# Mutating a nanobody against an SMI1/KNR4 family protein

The target is an SMI1/KNR4 family protein from an unclassified Exiguobacterium.

Target sequence: MEVEQIVKATKEIYGETSNIYVGYGRTKLVSFSYGDPLTEEEIERFEEKTKWVVPAAFRNFLRLHNGAVLFDDPEYGGGPEILSLDNIVLMNQFYKLGLRSWYPIVDLHVSVILIDSERVKAGRDDYLIWMWKTGAIEDAQYLNVEFTVWLDRFIVTHGEDFWLW

Starting nanobody, numbered sequentially along the chain: QVQLAETGGGLVQPGGARTLSCAASESLDSIDVVGWYRQAPGKPRELVAEINTEDETLYGDSLKGRFTISRDNAANTVNLQMNNLAPEDTALYYCNAKRFRGKDHRAYWGQGTQVTVSS

The two are predicted to dock like this:
Amino acid sequence: MEVEQIVKATKEIYGETSNIYVGYGRTKLVSFSYGDPLTEEEIERFEEKTKWVVPAAFRNFLRLHNGAVLFDDPEYGGGPEILSLDNIVLMNQFYKLGLRSWYPIVDLHVSVILIDSERVKAGRDDYLIWMWKTGAIEDAQYLNVEFTVWLDRFIVTHGEDFWLW
Amino acid sequence: QVQLAETGGGLVQPGGARTLSCAASESLDSIDVVGWYRQAPGKPRELVAEINTEDETLYGDSLKGRFTISRDNAANTVNLQMNNLAPEDTALYYCNAKRFRGKDHRAYWGQGTQVTVSS
């Protein structure tokens, strides 16, 4: 399954707004918003500026959307956010997240999912990390899935932190 | 439980200025990061500014120089001064508070205040 297929299916199922079941007979209204696509040149410029490496799966997402907010509360906001390239840099600078080779890609507000550039360079697929935004590096958790698998599971679980189950 | 109340939104002419205020129900000293986010219809929510307990600030890349975040500990508010507003600044502006206490990490959101810059 490719990132493009997951994004297409998500848009077909949920549209811009949708009621979803949240258990025990309850529903909630959620919304989805997506950034504009990036060119390959824009992604390459980001890599050159930061010295970070963007894995193929996340690159494919960025070619569709420079950021997204998923399962958002249409009135209050606060849904999980796949970060735009600019917001990746800003978030990393403010929160001083982890090792220099790590960069955030999903904002879960009090926690974050990051990519380990060194593992991407080594051709590894287990480059996703979860940590608290103020957490110690020692408390960070590798998710042992690559971005496409993470995104699919995140959508299927309606934006739940499934890796913490 | 932290409750946040935004005020200061409304209709503004291009080039105008406006201050948004976020009142917190608990002391700002107990909150690690307070910030402002905005969302225009059909666009992802974007960071506008954040401020921490050491008064370090973070601004969205396109917003530098026009927007200023500050803490008013006496009033227990976090304020966003917006200058030289343009139609592209039209959005719902949300206050957000983050508290990081050991393993107890929580985020709180306000209802938002609408800023509309006439075109």
């Amino acid at each position: 399954m490719e990132v493009e297929q997951i994004v297409k299916a998500t848009k077909e199922i949920y549209g811009e707004t949708s009621n979803i079941y949240v258990g025990y007979g309850r529903t909630k209204l959620v919304s989805f918003s997506y950034g504009d696509p990036l060119t390959e040149e824009e992604i390459e410029r980001f890599e050159e500026k930061t010295k970070w490496v963007v894995p193929a799966a996340f690159r494919n997402f960025l070619r569709l959307h420079n950021g997204a907010v998923l399962f958002d509360d249409p009135e209050y906001g606060g849904g999980p956010e796949i970060l735009s390239l600019d917001n990746i840099v800003l978030m990393n600078q403010f929160y001083k997240l982890g090792l220099r080779s790590w960069y955030p890609i999903v904002d879960l507000h009090v926690s974050v999912i990051l990519i380990d550039s060194e593992r991407v360079k080594a051709g590894r697929d287990d480059y996703l990390i979860w940590m608290w935004k103020t957490g110690a590096i020692e408390d960070a958790q590798y998710l042992n899935v690559e971005f496409t698998v993470w995104l699919d599971r995140f959508i299927v679980t309606h934006g739940e932190d499934f890796w913490l189950w | 439980q932290v409750q946040l109340a935004e005020t200061g939104g409304g209709l503004v002419q291009p080039g105008g200025a406006r201050t948004l205020s976020c009142a917190a129900s608990e002391s700002l000293d107990s909150i690690d990061v307070v910030g402002w986010y905005r969302q225009a219809p059909g666009k992802p929510r974007e960071l506008v500014a954040e401020i921490n307990t050491e008064d370090e600030t973070l601004y969205g890349d396109s917003l530098k120089g026009r927007f200023t975040i500050s803490r008013d500990n006496a009033a227990n508010t976090v304020n966003l001064q917006m200058n030289n507003l343009a139609p592209e600044d039209t959005a719902l502006y949300y206050c957000n508070a983050k508290r990081f206490r050991g393993k107890d990490h929580r985020a709180y959101w306000g209802q938002g205040t609408q800023v509309t810059v006439s075109s």

All structures here are computer models, and every effect on binding is predicted from them rather than measured.

## 1. Mutant I51P

What does I51P do to the binder's affinity for the target?

It lowers the predicted affinity sharply. The binder's Ile51, in CDR2, only grazes the target's Phe94, and the proline mutant cannot be placed reliably on the target. Proline restricts the backbone and lacks an amide hydrogen, so it may distort this part of the nanobody. The starting design remains the parent sequence.

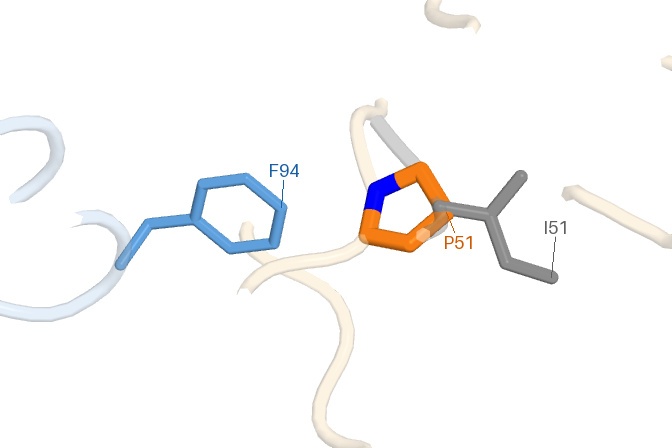
I51P is laid onto the earlier design's pose near target Phe94, with the old side chain gray, the new one orange and the target blue. Only one of the repeated predictions is pictured each time, with dashes for its possible hydrogen bonds; only those that persist from model to model count as bonds in the text.

## 2. Mutant I51W, H105F

Is the mutant with I51W and H105F a poorer binder than the parent sequence?

Yes, it is predicted to be far poorer. In the parent, Ile51 brushes target Phe94, while His105 in CDR3 rests against target Val110 and Trp132. The mutant has no dependable modelled position, so contacts cannot explain the loss, and neither mutation can be blamed alone.

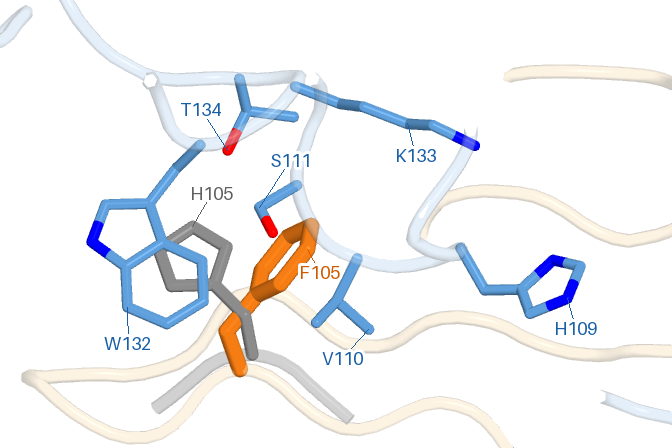
H105F is shown with target residues including Val110 and Trp132.

## 3. Mutant F100L, R106A

How does a binder carrying F100L and R106A compare with the parent sequence?

It is predicted to outperform the parent, and both CDR3 mutations are carried forward. Leu100 keeps the contacts Phe100 makes with target Val110, Lys133 and Thr134, and its backbone gains a hydrogen bond to Thr134. Binder residue 106 only skims target Val110 before and after, while binder Tyr94 loses its contacts with target Glu75. The smaller leucine may let the loop settle better, but either mutation could account for the gain.

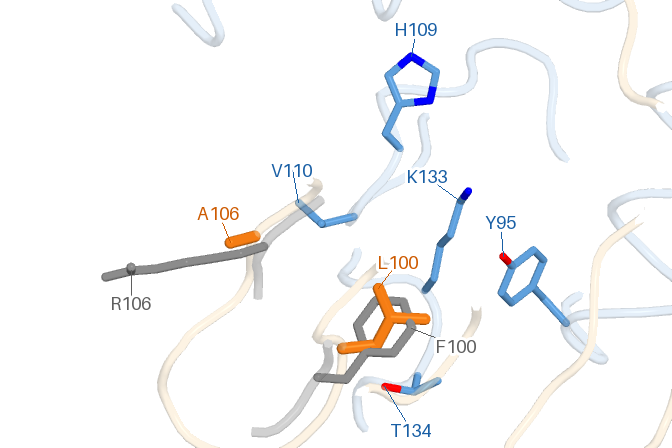
F100L and R106A are shown with target residues including Val110, Lys133 and Thr134.

## 4. Mutant E50V, A107F

Suppose E50V and A107F are introduced into the new parent sequence. What happens to binding?

It is expected to weaken greatly. The parent's Glu50, in CDR2, lies against target Phe94 and hydrogen-bonds to target Tyr95, while its Ala107 lightly touches target His109 and Val110. Valine cannot make that hydrogen bond, and phenylalanine may crowd CDR3. Both ideas are tentative because the mutant yields no trustworthy complex.

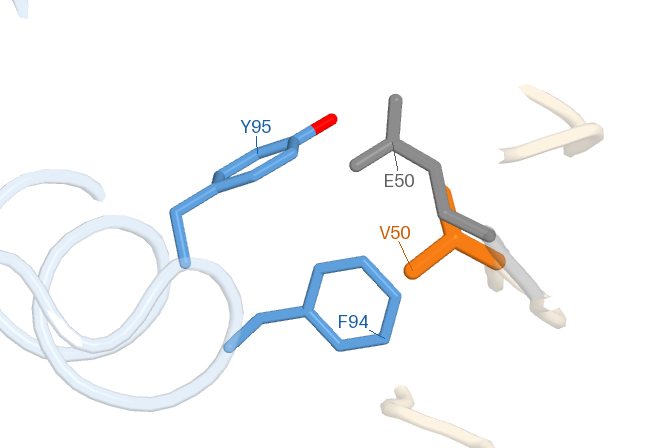
E50V is shown beside target Phe94 and Tyr95.

## 5. Mutant L100W

Does L100W hurt the binder's grip on the target?

Yes, predicted binding is much weaker. Like leucine, the binder's Trp100 contacts target Val110, Lys133 and Thr134, but it trades the backbone hydrogen bond to Thr134 for a bond to the backbone of Val110. Binder Tyr94 also regains its hydrogen bond to the backbone of target Glu75. The bulky indole may seat the loop less favorably despite these new bonds.

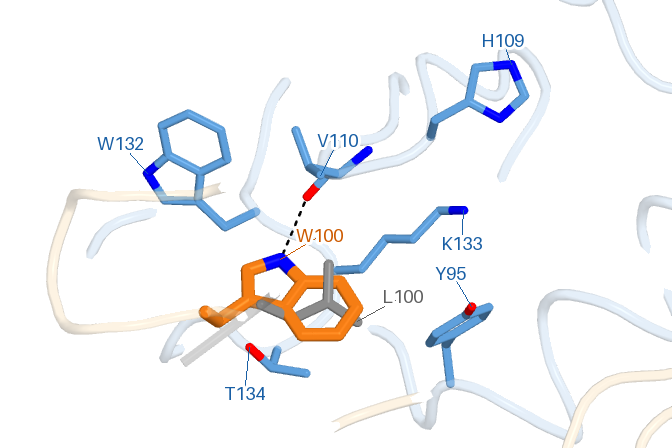
L100W is shown among target residues including Val110, Lys133 and Thr134.

## 6. Mutant E50D, A107N

What do E50D and A107N do to the binder's affinity?

They lower the computed affinity steeply. The binder's Asp50 still meets target Phe94 but loses the hydrogen bond to Tyr95, plausibly because it is one carbon shorter than glutamate. Binder Asn107 now lies against target His109, which loses its contact with binder Trp109. New hydrogen bonds from binder Arg45 and Tyr94 to the target backbone apparently do not compensate. Either mutation could be responsible.

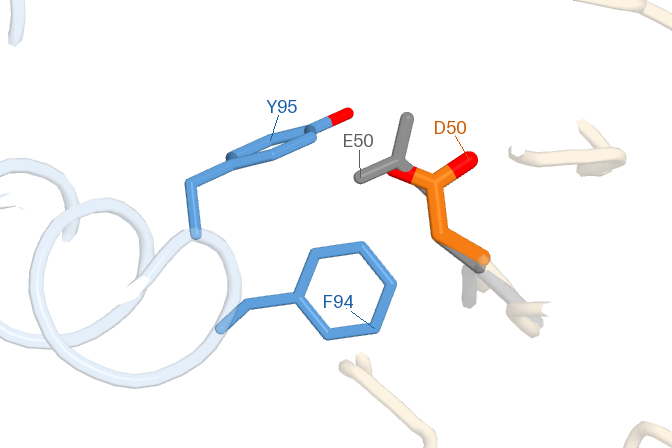
E50D is shown next to target Phe94 and Tyr95.

## 7. Mutant E50I, T57I

Is the mutant with E50I and T57I a poorer binder than the parent sequence?

Yes, it is modelled as poorer. The binder's Ile50 stays against target Phe94 but has no polar group to offer Tyr95. At binder position 57, threonine's faint touch on Phe94 gives way to no consistent target contact. The missing hydrogen bond is a reasonable suspect, although this pair does not isolate it.

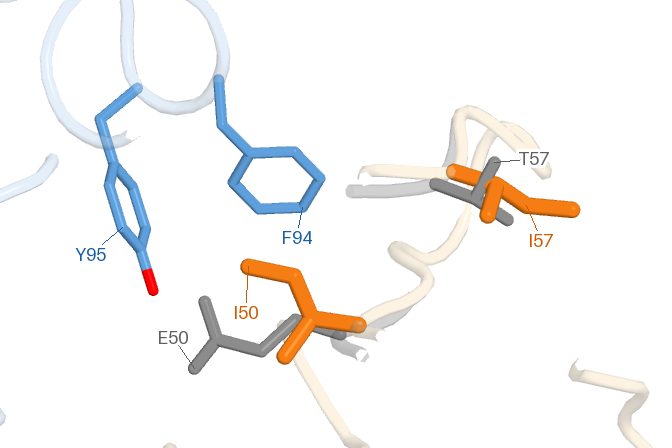
E50I and T57I are shown with target Phe94 and Tyr95.

## 8. Mutant A106V

How does A106V affect this binder compared with the parent sequence?

The mutant is predicted to roughly match the parent, which keeps Ala106. Alanine and valine both make only glancing contact with target Val110, so the extra hydrophobic bulk probably has little to engage.

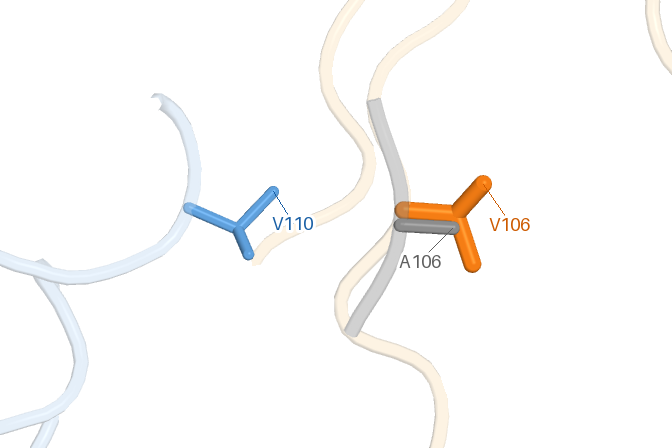
A106V is shown near target Val110.

## 9. Mutant V33D

Suppose V33D is introduced into the binder. What happens to its binding?

It is predicted to weaken severely. The binder's Val33, in CDR1, nestles against target Phe94 and Tyr95. Aspartate replaces that packing with a hydrogen bond to Tyr95, and the salt bridge between binder Glu56 and target Lys96 disappears. A carboxylate beside aromatic rings probably gives up favorable contact with water, a cost the new bond may not repay.

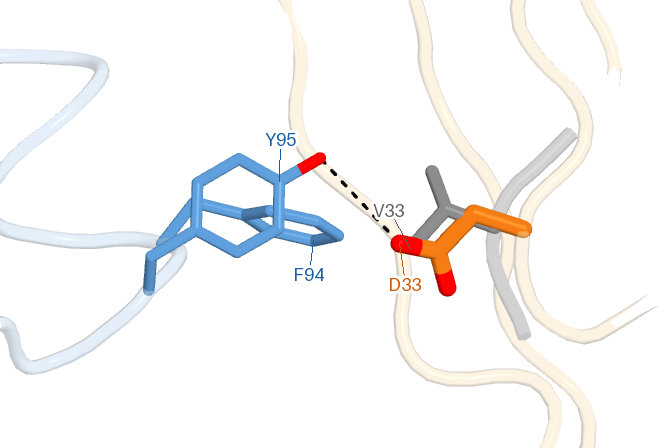
V33D is shown beside target Phe94 and Tyr95.

## 10. Mutant L58Y, H105E

Do L58Y and H105E hurt the binder's grip on the target?

Yes, the expected loss is large. The parent's Leu58 sits against target Leu90 and Phe94, and its His105 against target Val110 and Trp132. No convincing arrangement emerges for the mutant. Tyrosine may be too bulky for the first patch, or a negative charge may suit the second poorly, but the two effects cannot be separated.

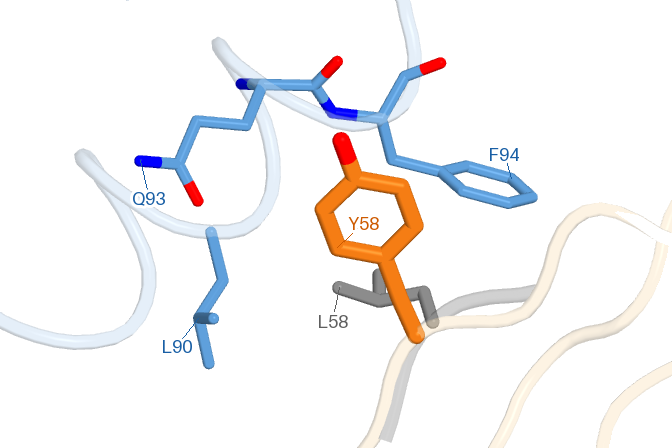
L58Y is shown with target Leu90, Gln93 and Phe94.

## 11. Mutant E50V

What does E50V alone do to the binder's affinity?

It lowers the predicted affinity. The binder's Val50 keeps contact with target Phe94 and forfeits the hydrogen bond to Tyr95, although binder Leu100 now reaches that tyrosine. This single mutation supports the idea that glutamate's hydrogen bond matters. The loss is smaller than in mutant 4, suggesting that A107F does additional harm there.

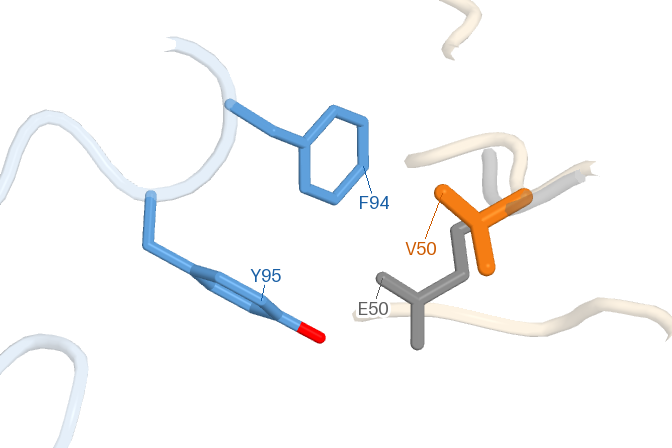
E50V is shown with target Phe94 and Tyr95.

## 12. Mutant L100D

Is the L100D mutant a poorer binder than the parent sequence?

Yes, by a wide predicted margin. The binder's Asp100 still touches target Thr134 and hydrogen-bonds to the backbone of Gly135, but it loses Val110, Lys133 and the backbone bond to Thr134. The nanobody shifts, separating its His105 from target Val110 and its Trp109 from target Gly78. A short, charged side chain seems a poor substitute for leucine's nonpolar surface, even with a lysine nearby.

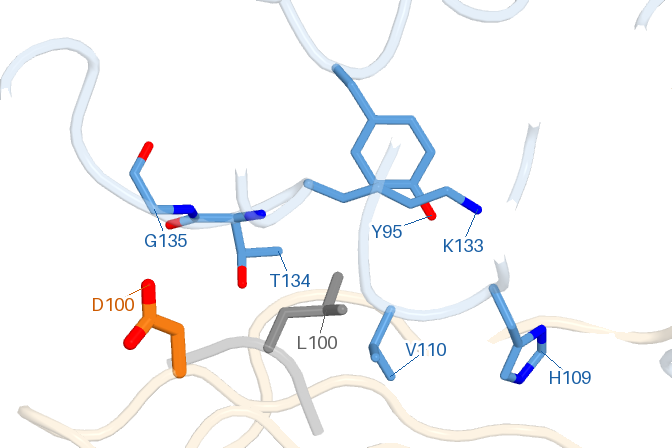
L100D is shown with target residues including Val110, Lys133, Thr134 and Gly135.

## 13. Mutant E56S

How does the E56S mutant fare against the parent sequence?

It is predicted to underperform the parent. The binder's Glu56, in CDR2, forms a salt bridge with target Lys96, whereas serine merely brushes target Phe94. Serine is short and uncharged, so losing the ion pair is the likely cause.

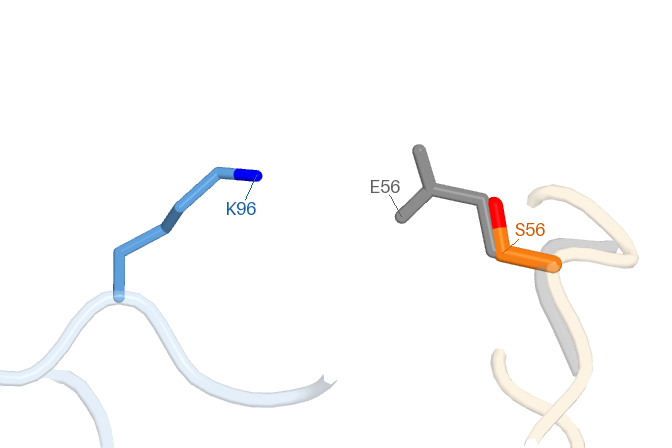
E56S is shown near target Lys96.

## 14. Mutant L58K

Suppose L58K is introduced into the binder. What happens to its binding?

Modelled binding falls sharply. The binder's Lys58 retains contact with target Phe94 but not Leu90. Binder Val33 also parts from target Tyr95, and binder Glu56 loses its salt bridge to target Lys96. A positive charge on this hydrophobic patch of helix probably unsettles the neighboring contacts too.

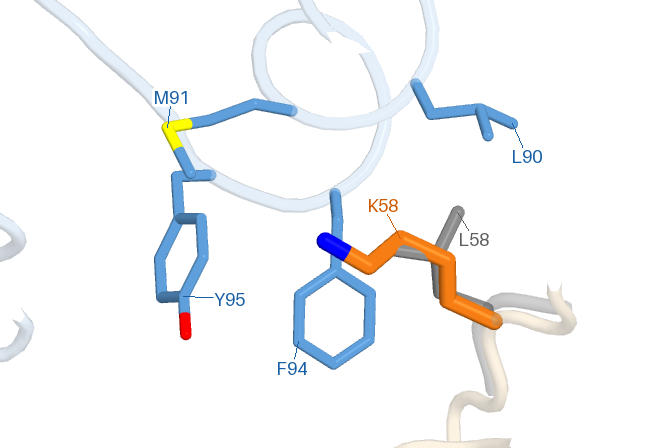
L58K is shown with target Leu90, Met91, Phe94 and Tyr95.

## 15. Mutant E56D, A106H

Do E56D and A106H hurt the binder's grip on the target?

Yes, they are expected to weaken it. The binder's Asp56 keeps the negative charge yet loses the salt bridge to target Lys96, presumably for lack of reach. Binder His106, like alanine, hardly meets target Val110. The resemblance to E56S points toward position 56, although A106H may contribute.

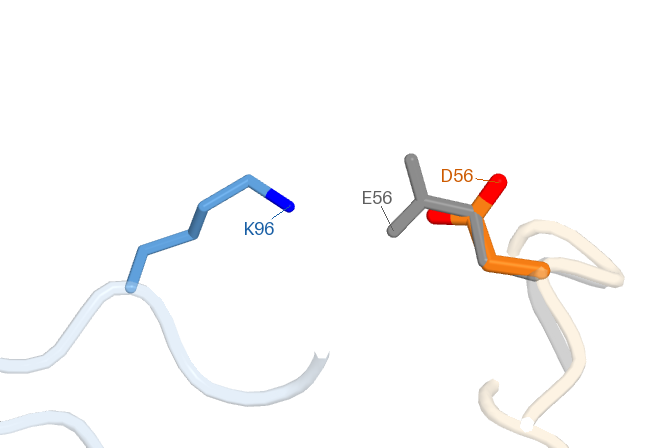
E56D is shown near target Lys96.

## 16. Mutant H105R

What does H105R do to the binder's affinity for the target?

It raises the predicted affinity, and the mutation is kept. The binder's Arg105 rests against target Val110 and Trp132 just as histidine does, so the contacts alone do not explain the gain. Arginine's long side chain may cover them better, or its positive charge may interact favorably with the tryptophan ring.

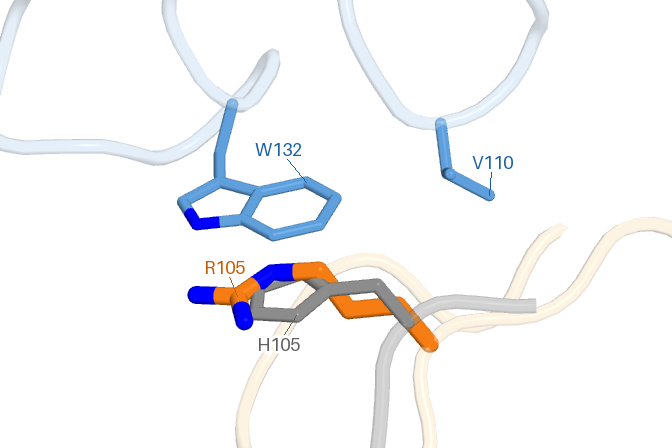
H105R is shown beside target Val110 and Trp132.

## What the predictions favor

The best design carries F100L, H105R and R106A. It is predicted to bind far better than the starting nanobody, with moderate confidence in the modelled interface.

Final sequence: QVQLAETGGGLVQPGGARTLSCAASESLDSIDVVGWYRQAPGKPRELVAEINTEDETLYGDSLKGRFTISRDNAANTVNLQMNNLAPEDTALYYCNAKRLRGKDRAAYWGQGTQVTVSS

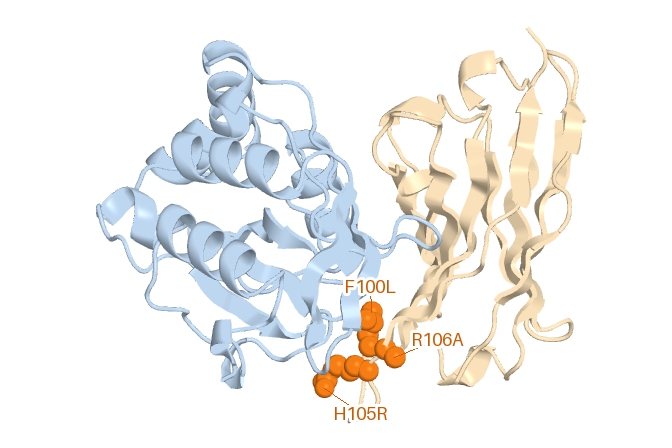
The whole final complex is shown with the target pale blue, the binder pale orange and the side chains that differ from the start as orange spheres.

Around the target's helical patch of Leu90, Phe94 and Tyr95, the predictions favor hydrophobic side chains on the binder, namely Val33 and Leu58. Beside them, they favor glutamates long enough to reach polar partners: binder Glu50 for target Tyr95 and binder Glu56 for target Lys96.

In CDR3, they favor a medium-sized hydrophobic residue, Leu100, against target Val110, Lys133 and Thr134, and Arg105 against target Val110 and Trp132. Binder position 106 makes little contact and accepts alanine or valine about equally.

The framework also supplies modelled contacts, although no mutant tests them. Binder Arg45 forms a salt bridge with target Asp72, binder Tyr94 and Gln111 meet target Tyr76, and binder Trp109 lies against target Gly78 and His109.

The predictions argue against aspartate at binder position 33 or 100, lysine at 58, tryptophan at 100 and proline at 51, and against shortening or neutralizing the glutamates at 50 and 56.